A binder for this site on RsmD, a 16S rRNA (guanine(966)-N(2))-methyltransferase from Bacillota, faces a mixed surface. Aromatic and aliphatic side chains lie among charged groups and exposed loop backbone, so covering the nonpolar parts also means finding partners for polar atoms that lose their water. All structures and outcomes here are computed, with binding predicted from modelled interfaces rather than measured.

Target sequence: MPHVITGKNRGMKLLSPGKGDRTRPTEDKIKEAVFNVLQPLKADADVLDLFAGTGQIGIEFLSRGAGYVVFGEKSRSMAKILRENIRKTGQEEQSVVFVRDYREVIAGWTGAFDYVYLDPPFGYDMEKEAMAMLRRLHRVKPNGLVILESAAPAKGEEESASTYCGFELIFDRTYGRKRIRVFKEES

Starting minibinder, 92 residues: SRKEMREDIAGAKQAVKDARAFIKLFKEVKKLGSDEDNLEAMEMLLFKIKIQIAELKRVIHRYKHHEEVKEDIKEITAALKEIIAEYKKFLQ

Predicted complex (target, then binder):
Amino acid sequence: MPHVITGKNRGMKLLSPGKGDRTRPTEDKIKEAVFNVLQPLKADADVLDLFAGTGQIGIEFLSRGAGYVVFGEKSRSMAKILRENIRKTGQEEQSVVFVRDYREVIAGWTGAFDYVYLDPPFGYDMEKEAMAMLRRLHRVKPNGLVILESAAPAKGEEESASTYCGFELIFDRTYGRKRIRVFKEES
Amino acid sequence: SRKEMREDIAGAKQAVKDARAFIKLFKEVKKLGSDEDNLEAMEMLLFKIKIQIAELKRVIHRYKHHEEVKEDIKEITAALKEIIAEYKKFLQ
Repeated sequence: MPHVITGKNRGMKLLSPGKGDRTRPTEDKIKEAVFNVLQPLKADADVLDLFAGTGQIGIEFLSRGAGYVVFGEKSRSMAKILRENIRKTGQEEQSVVFVRDYREVIAGWTGAFDYVYLDPPFGYDMEKEAMAMLRRLHRVKPNGLVILESAAPAKGEEESASTYCGFELIFDRTYGRKRIRVFKEES
Repeated sequence: SRKEMREDIAGAKQAVKDARAFIKLFKEVKKLGSDEDNLEAMEMLLFKIKIQIAELKRVIHRYKHHEEVKEDIKEITAALKEIIAEYKKFLQ
């Protein structure tokens, strides 16, 4: 079901592990919403897809004109799917896959990114730690964006801080069961 | 100069080729067995090599800004050579 929505790979179907893919129509809606917020994308952008899964986000970035994507994915079985999706879309020359914990990927890479996408499987601690490391290690370029996909907040728990881990919050919206926040690195 | 830049890129591409050959060698050494601490150190160095290969390929791909890329290519090429040299000491 998942496919590349826009760009040079538009319409290409991506492999998915899930027998439950039929319960995920909102993921395409979330992907559309994210990229609508990010338009216009910086041409030839450097992108980090830190919890890559099947690569839907990072592959979409490349299809839309990003220059390079670093994919992090700890699961070896998921990484096989991810690599096949990168191959199917012809994006190998603009991609690298690290089958490592997100902390190792952040610490190991020495450059900085225009876009960092965070869709951790659980918990506020993982996203907070990732963002703190990105800030401390200077992994986000000036005016770069960190996109955080998380569960919709429980009733009464939602808060709107103007900064988070030193990044400026510039977008915060809930789409059903998912919350998308976009943070900006200082100029 | 254009000649100097072409030489830097060629050197970087050769370093990538050497590093990939070294990764294949590492996998053969791993099959010979080693204690767990030695294997962990070797895996960390392998990860560093893979990071540097990826960075170098990215920079070569981004050839649009010669001056910006020139120093990056030299720096990353040198780092990769040092990591390989350090790792060869484990093979002794």

## Design 1: Glu43→Asp + Gln52→Arg

Both swaps are in binder helix 2, which lies along the site. Glu43 grazes target Arg100, and Gln52 has no lasting partner. The pair brings a large predicted gain over the start and is carried forward. Asp43 forms a salt bridge with target Arg100, while Arg52 hydrogen-bonds to the backbone of target Gly108. Either link could account for the gain.

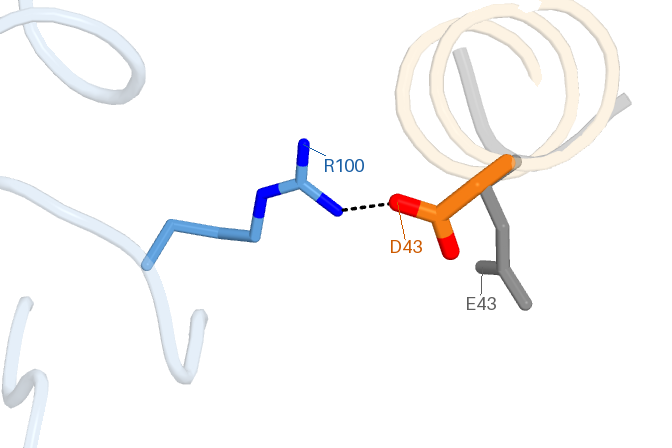
Glu43→Asp beside target Arg100, with the old side chain gray, the new one orange and the target residue blue. Only one of the repeated predictions is pictured each time, with dashes for its possible hydrogen bonds; the text follows the consensus of the predictions, so the two can differ.

## Design 2: Ala10→Lys + Leu25→Lys

Neither of these helix 1 residues holds a contact with the target. The design underperforms in silico against the best design so far and is set aside. The lysines find no partners either, so contacts do not explain the loss.

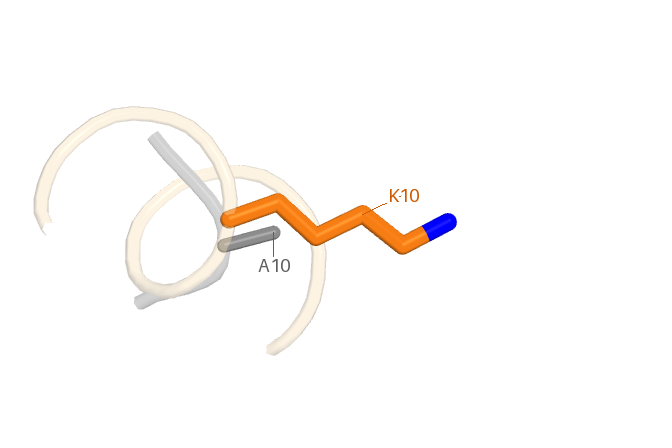
Ala10→Lys, with no target residue near enough to draw.

## Design 3: Glu55→Tyr

Glu55, in helix 2, rests against target Trp109 and hydrogen-bonds to target Thr110, including its backbone. Replacing it causes a large predicted loss. Tyrosine lies against target Trp109, Thr110 and Gly111 without those hydrogen bonds, and the links made by binder Asp43 and Arg52 also disappear. Ring packing apparently cannot replace a carboxylate that anchors this loop.

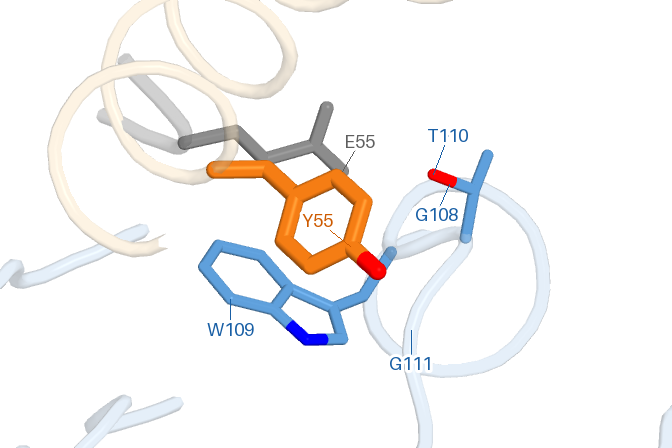
Glu55→Tyr beside the target loop from Gly108 to Gly111.

## Design 4: Glu67→Asp

Binder loop residue Glu67 touches target Asp44, bringing two negative charges together. Shortening it leaves the prediction about level, and the swap is not kept. Asp67 has no stable contact, while target Asp44 pairs with binder Arg62 and meets binder His66. Relieving this repulsion seems to matter little by itself.

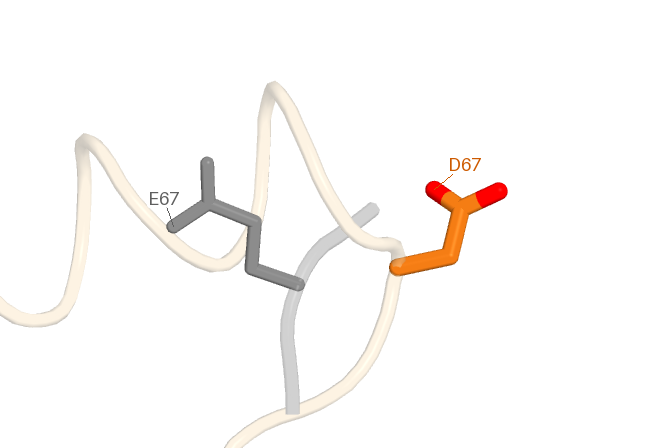
Glu67→Asp, with the old binder laid onto the new pose and no target residue near enough to draw.

## Design 5: Glu55→Lys + Arg58→Met

Glu55 holds the target's Trp109–Thr110 loop. One turn along, Arg58 forms a salt bridge with target Asp46 and leans on target Tyr68. This design underperforms by a wide margin in silico. Lys55 still touches target Trp109, and Met58 meets target Asp46, Tyr68 and Trp109, but the polar links at both positions are gone, as is binder Arg52's hydrogen bond. Contact alone is probably insufficient here.

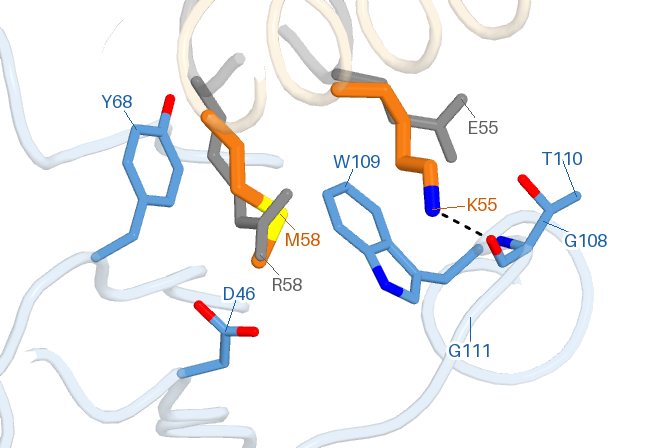
Glu55→Lys + Arg58→Met among target Asp46, Tyr68, Trp109 and Thr110.

## Design 6: Met44→Lys

Met44, in helix 2, brushes target Arg100 and Glu104. The result is essentially unchanged in silico, so methionine stays. Lysine makes no lasting contact, even with the target's acidic Glu104, which suggests a peripheral position.

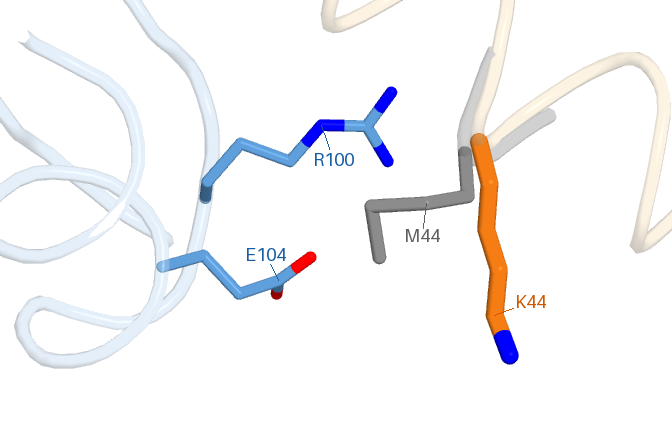
Met44→Lys near target Arg100 and Glu104.

## Design 7: Phe47→Lys + Arg58→Glu

In helix 2, Phe47 covers target Phe98, Arg100 and Glu104, while Arg58 pairs with target Asp46. A large predicted loss follows. The binder cannot be placed reliably, so its new contacts are unknown. Plausibly, lysine suits the aromatic patch poorly and glutamate repels target Asp46, but the effects cannot be separated.

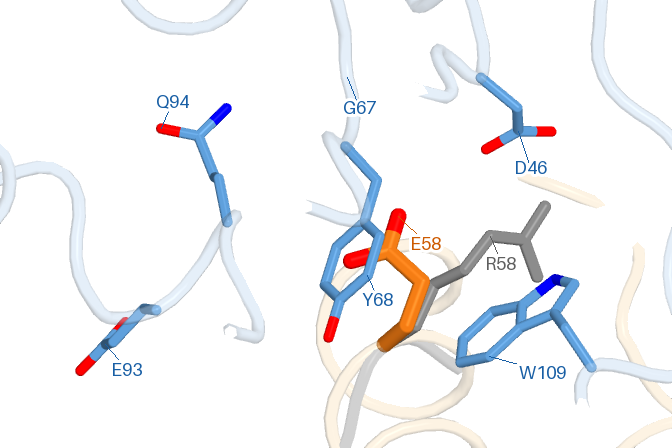
Arg58→Glu laid onto the earlier design's pose, near target Asp46, Tyr68 and Trp109.

## Design 8: Glu55→Leu + His61→Arg

Glu55 hydrogen-bonds to target Thr110, and His61, late in helix 2, touches target Gln94. In silico, the pair greatly underperforms the best design so far. Arg61 gains a salt bridge with target Asp44 and a hydrogen bond to the backbone of target Gly67. Leu55, however, retains only the contact with target Trp109, and binder Arg52 loses its hydrogen bond. Releasing that loop likely outweighs the new links.

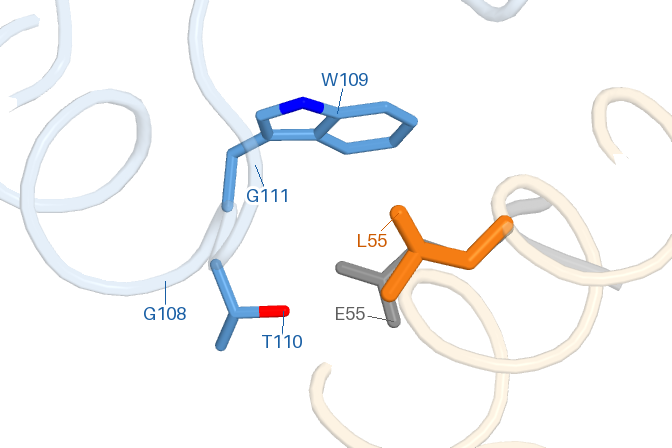
Glu55→Leu beside target Gly108, Trp109, Thr110 and Gly111.

## Design 9: Ile51→Trp + Glu55→Met

Ile51 sits against target Phe98, Gly108 and Trp109, one helical turn from Glu55 and its bonds to target Thr110. The predicted loss is large, and no trustworthy arrangement of the complex emerges. Tryptophan may be too bulky, although removing the carboxylate at binder position 55 could be enough to explain the result.

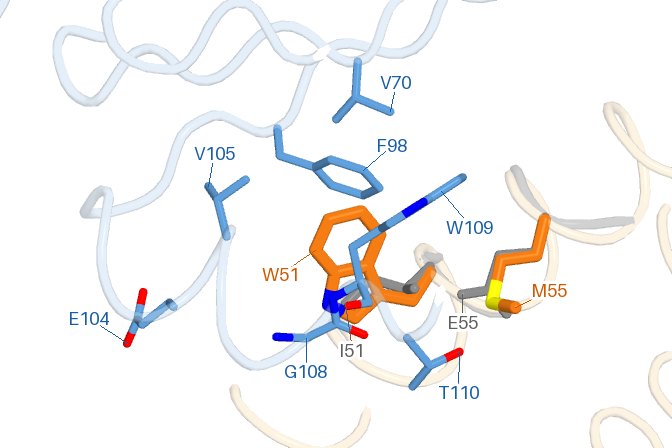
Ile51→Trp + Glu55→Met with target Phe98, Gly108, Trp109 and Thr110.

## Design 10: Lys64→Arg

Lys64, in a binder loop, has no regular target partner. The swap is about neutral in silico and is not kept. Arginine does reach target Glu93, but a salt bridge at the rim may be worth little when water competes for both charges.

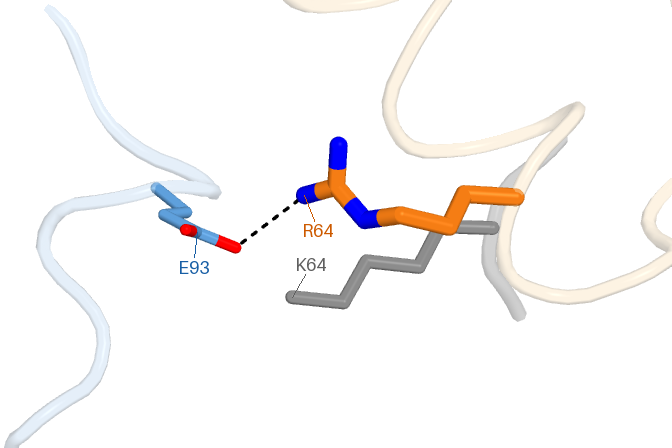
Lys64→Arg beside target Glu93.

## Design 11: Ile51→Ala + Glu67→Arg

Ile51 contacts target Phe98, Gly108 and Trp109, and Glu67 lies against the like-charged target Asp44. This design outperforms the best design so far in silico, and both swaps are carried forward. Ala51 touches only target Phe98, and Arg67 skims target Asp44. Binder Phe47 now reaches target Gly108, and binder Arg62 pairs with target Asp44. Alanine may let the helix settle better, or the charge reversal may suit the acidic loop. Neither is tested alone.

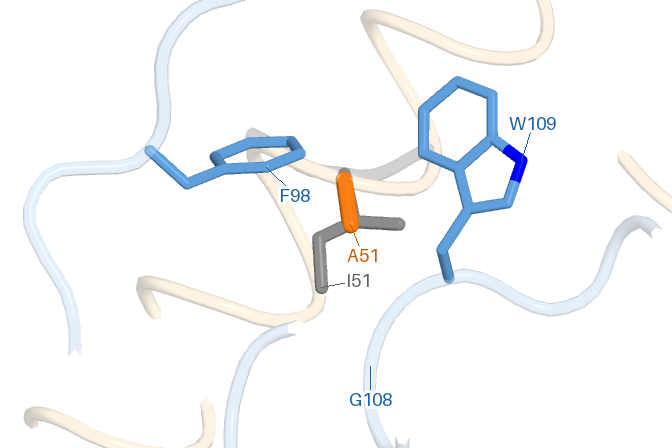
Ile51→Ala facing target Phe98, Gly108 and Trp109.

## Design 12: Lys48→Leu

Lys48, in helix 2, makes no persistent target contact. Leucine gives a predicted gain and joins the best design so far. It only lightly touches target Gly108. Elsewhere, binder Glu4 gains salt bridges with target Lys42 and Lys141, while binder Arg62 loses its bridge to target Asp44. The benefit may be indirect, perhaps through a steadier helix or a shift in seating.

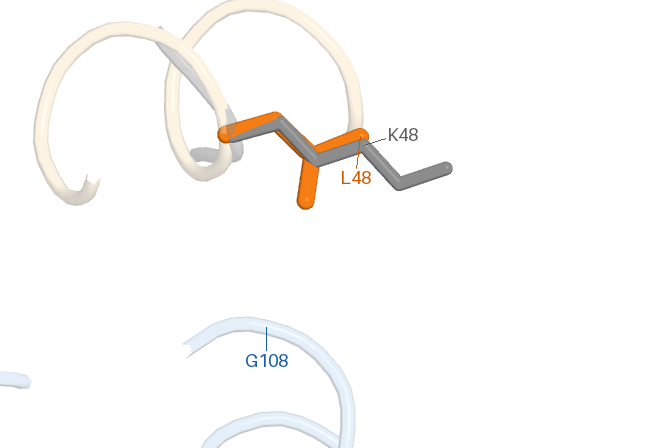
Lys48→Leu near target Gly108.

## Design 13: Met44→Tyr

Binder Met44 now rests against target Glu104. With tyrosine, the prediction holds about even, and methionine is retained. The ring meets the same partner, so its extra bulk seems to add nothing.

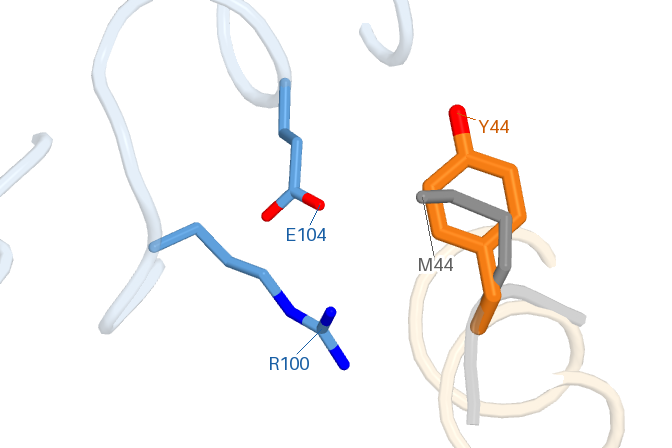
Met44→Tyr beside target Arg100 and Glu104.

## Design 14: Lys50→Glu + Arg58→Val

Lys50, in helix 2, hydrogen-bonds to the backbone of target Val97 and touches target Phe98, though it sits near the target's positive Arg83. Arg58 engages target Asp46 and Tyr68. Together the swaps produce a large predicted loss. Glu50 scarcely reaches target Phe98, Val58 keeps only target Tyr68, and binder Glu4 loses its salt bridges. Losing the polar links at either swapped position could be responsible.

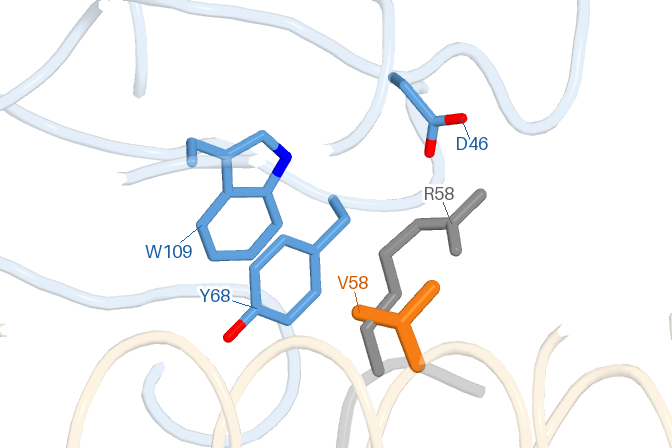
Arg58→Val among target Asp46, Tyr68 and Trp109.

## Design 15: Glu4→Pro + Phe47→Leu

Glu4, in helix 1, pairs with target Lys42 and Lys141 near the target's acidic Asp114. Phe47 covers target Phe98, Arg100, Glu104 and Gly108. The design roughly ties in silico and is not adopted. Pro4 has no partner, leucine preserves the ring's contacts except target Gly108, and binder Asp43 and His61 add hydrogen bonds. Leucine therefore seems adequate and the Glu4 bridges dispensable, though opposing effects could cancel.

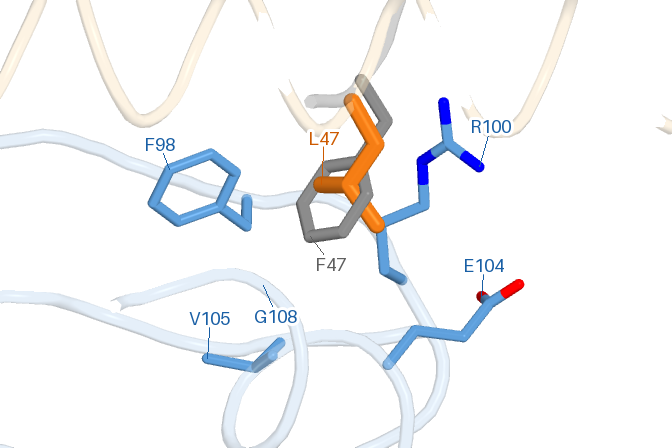
Phe47→Leu against target Phe98, Arg100 and Glu104.

## The resulting binder

Design 12 is the best overall and far outperforms the start in silico. It carries Glu43→Asp + Lys48→Leu + Ile51→Ala + Gln52→Arg + Glu67→Arg, and its interface is modelled with confidence.

Final sequence: SRKEMREDIAGAKQAVKDARAFIKLFKEVKKLGSDEDNLEAMDMLLFLIKARIAELKRVIHRYKHHREVKEDIKEITAALKEIIAEYKKFLQ

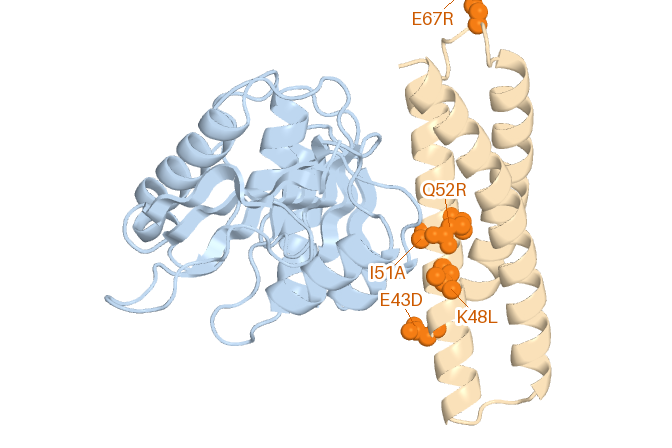
The final complex, with the target pale blue, the binder pale orange and side chains that differ from the start as orange spheres.

## What this target wants

The predictions favor a helix with a nonpolar face held by specific polar links. The clearest is binder Glu55, bonded to target Thr110: every design replacing it suffers a large predicted loss. The same holds for binder Arg58, paired with target Asp46, although it is only changed alongside other residues.

Over target Phe98, the predictions favor a hydrophobic residue at binder position 47 and accommodate a small one at 51. They also prefer leucine to lysine at 48. Binder Asp43 with Arg52, and Ala51 with Arg67, are supported as pairs, while the swaps tried at binder positions 44 and 64 make little difference.

The predictions argue against trading the charged anchors at 55 and 58 for packing or opposite charges and, less certainly, against lysine at 47, glutamate at 50 or tryptophan at 51. Extra salt bridges at the rim are not expected to make up for a lost anchor.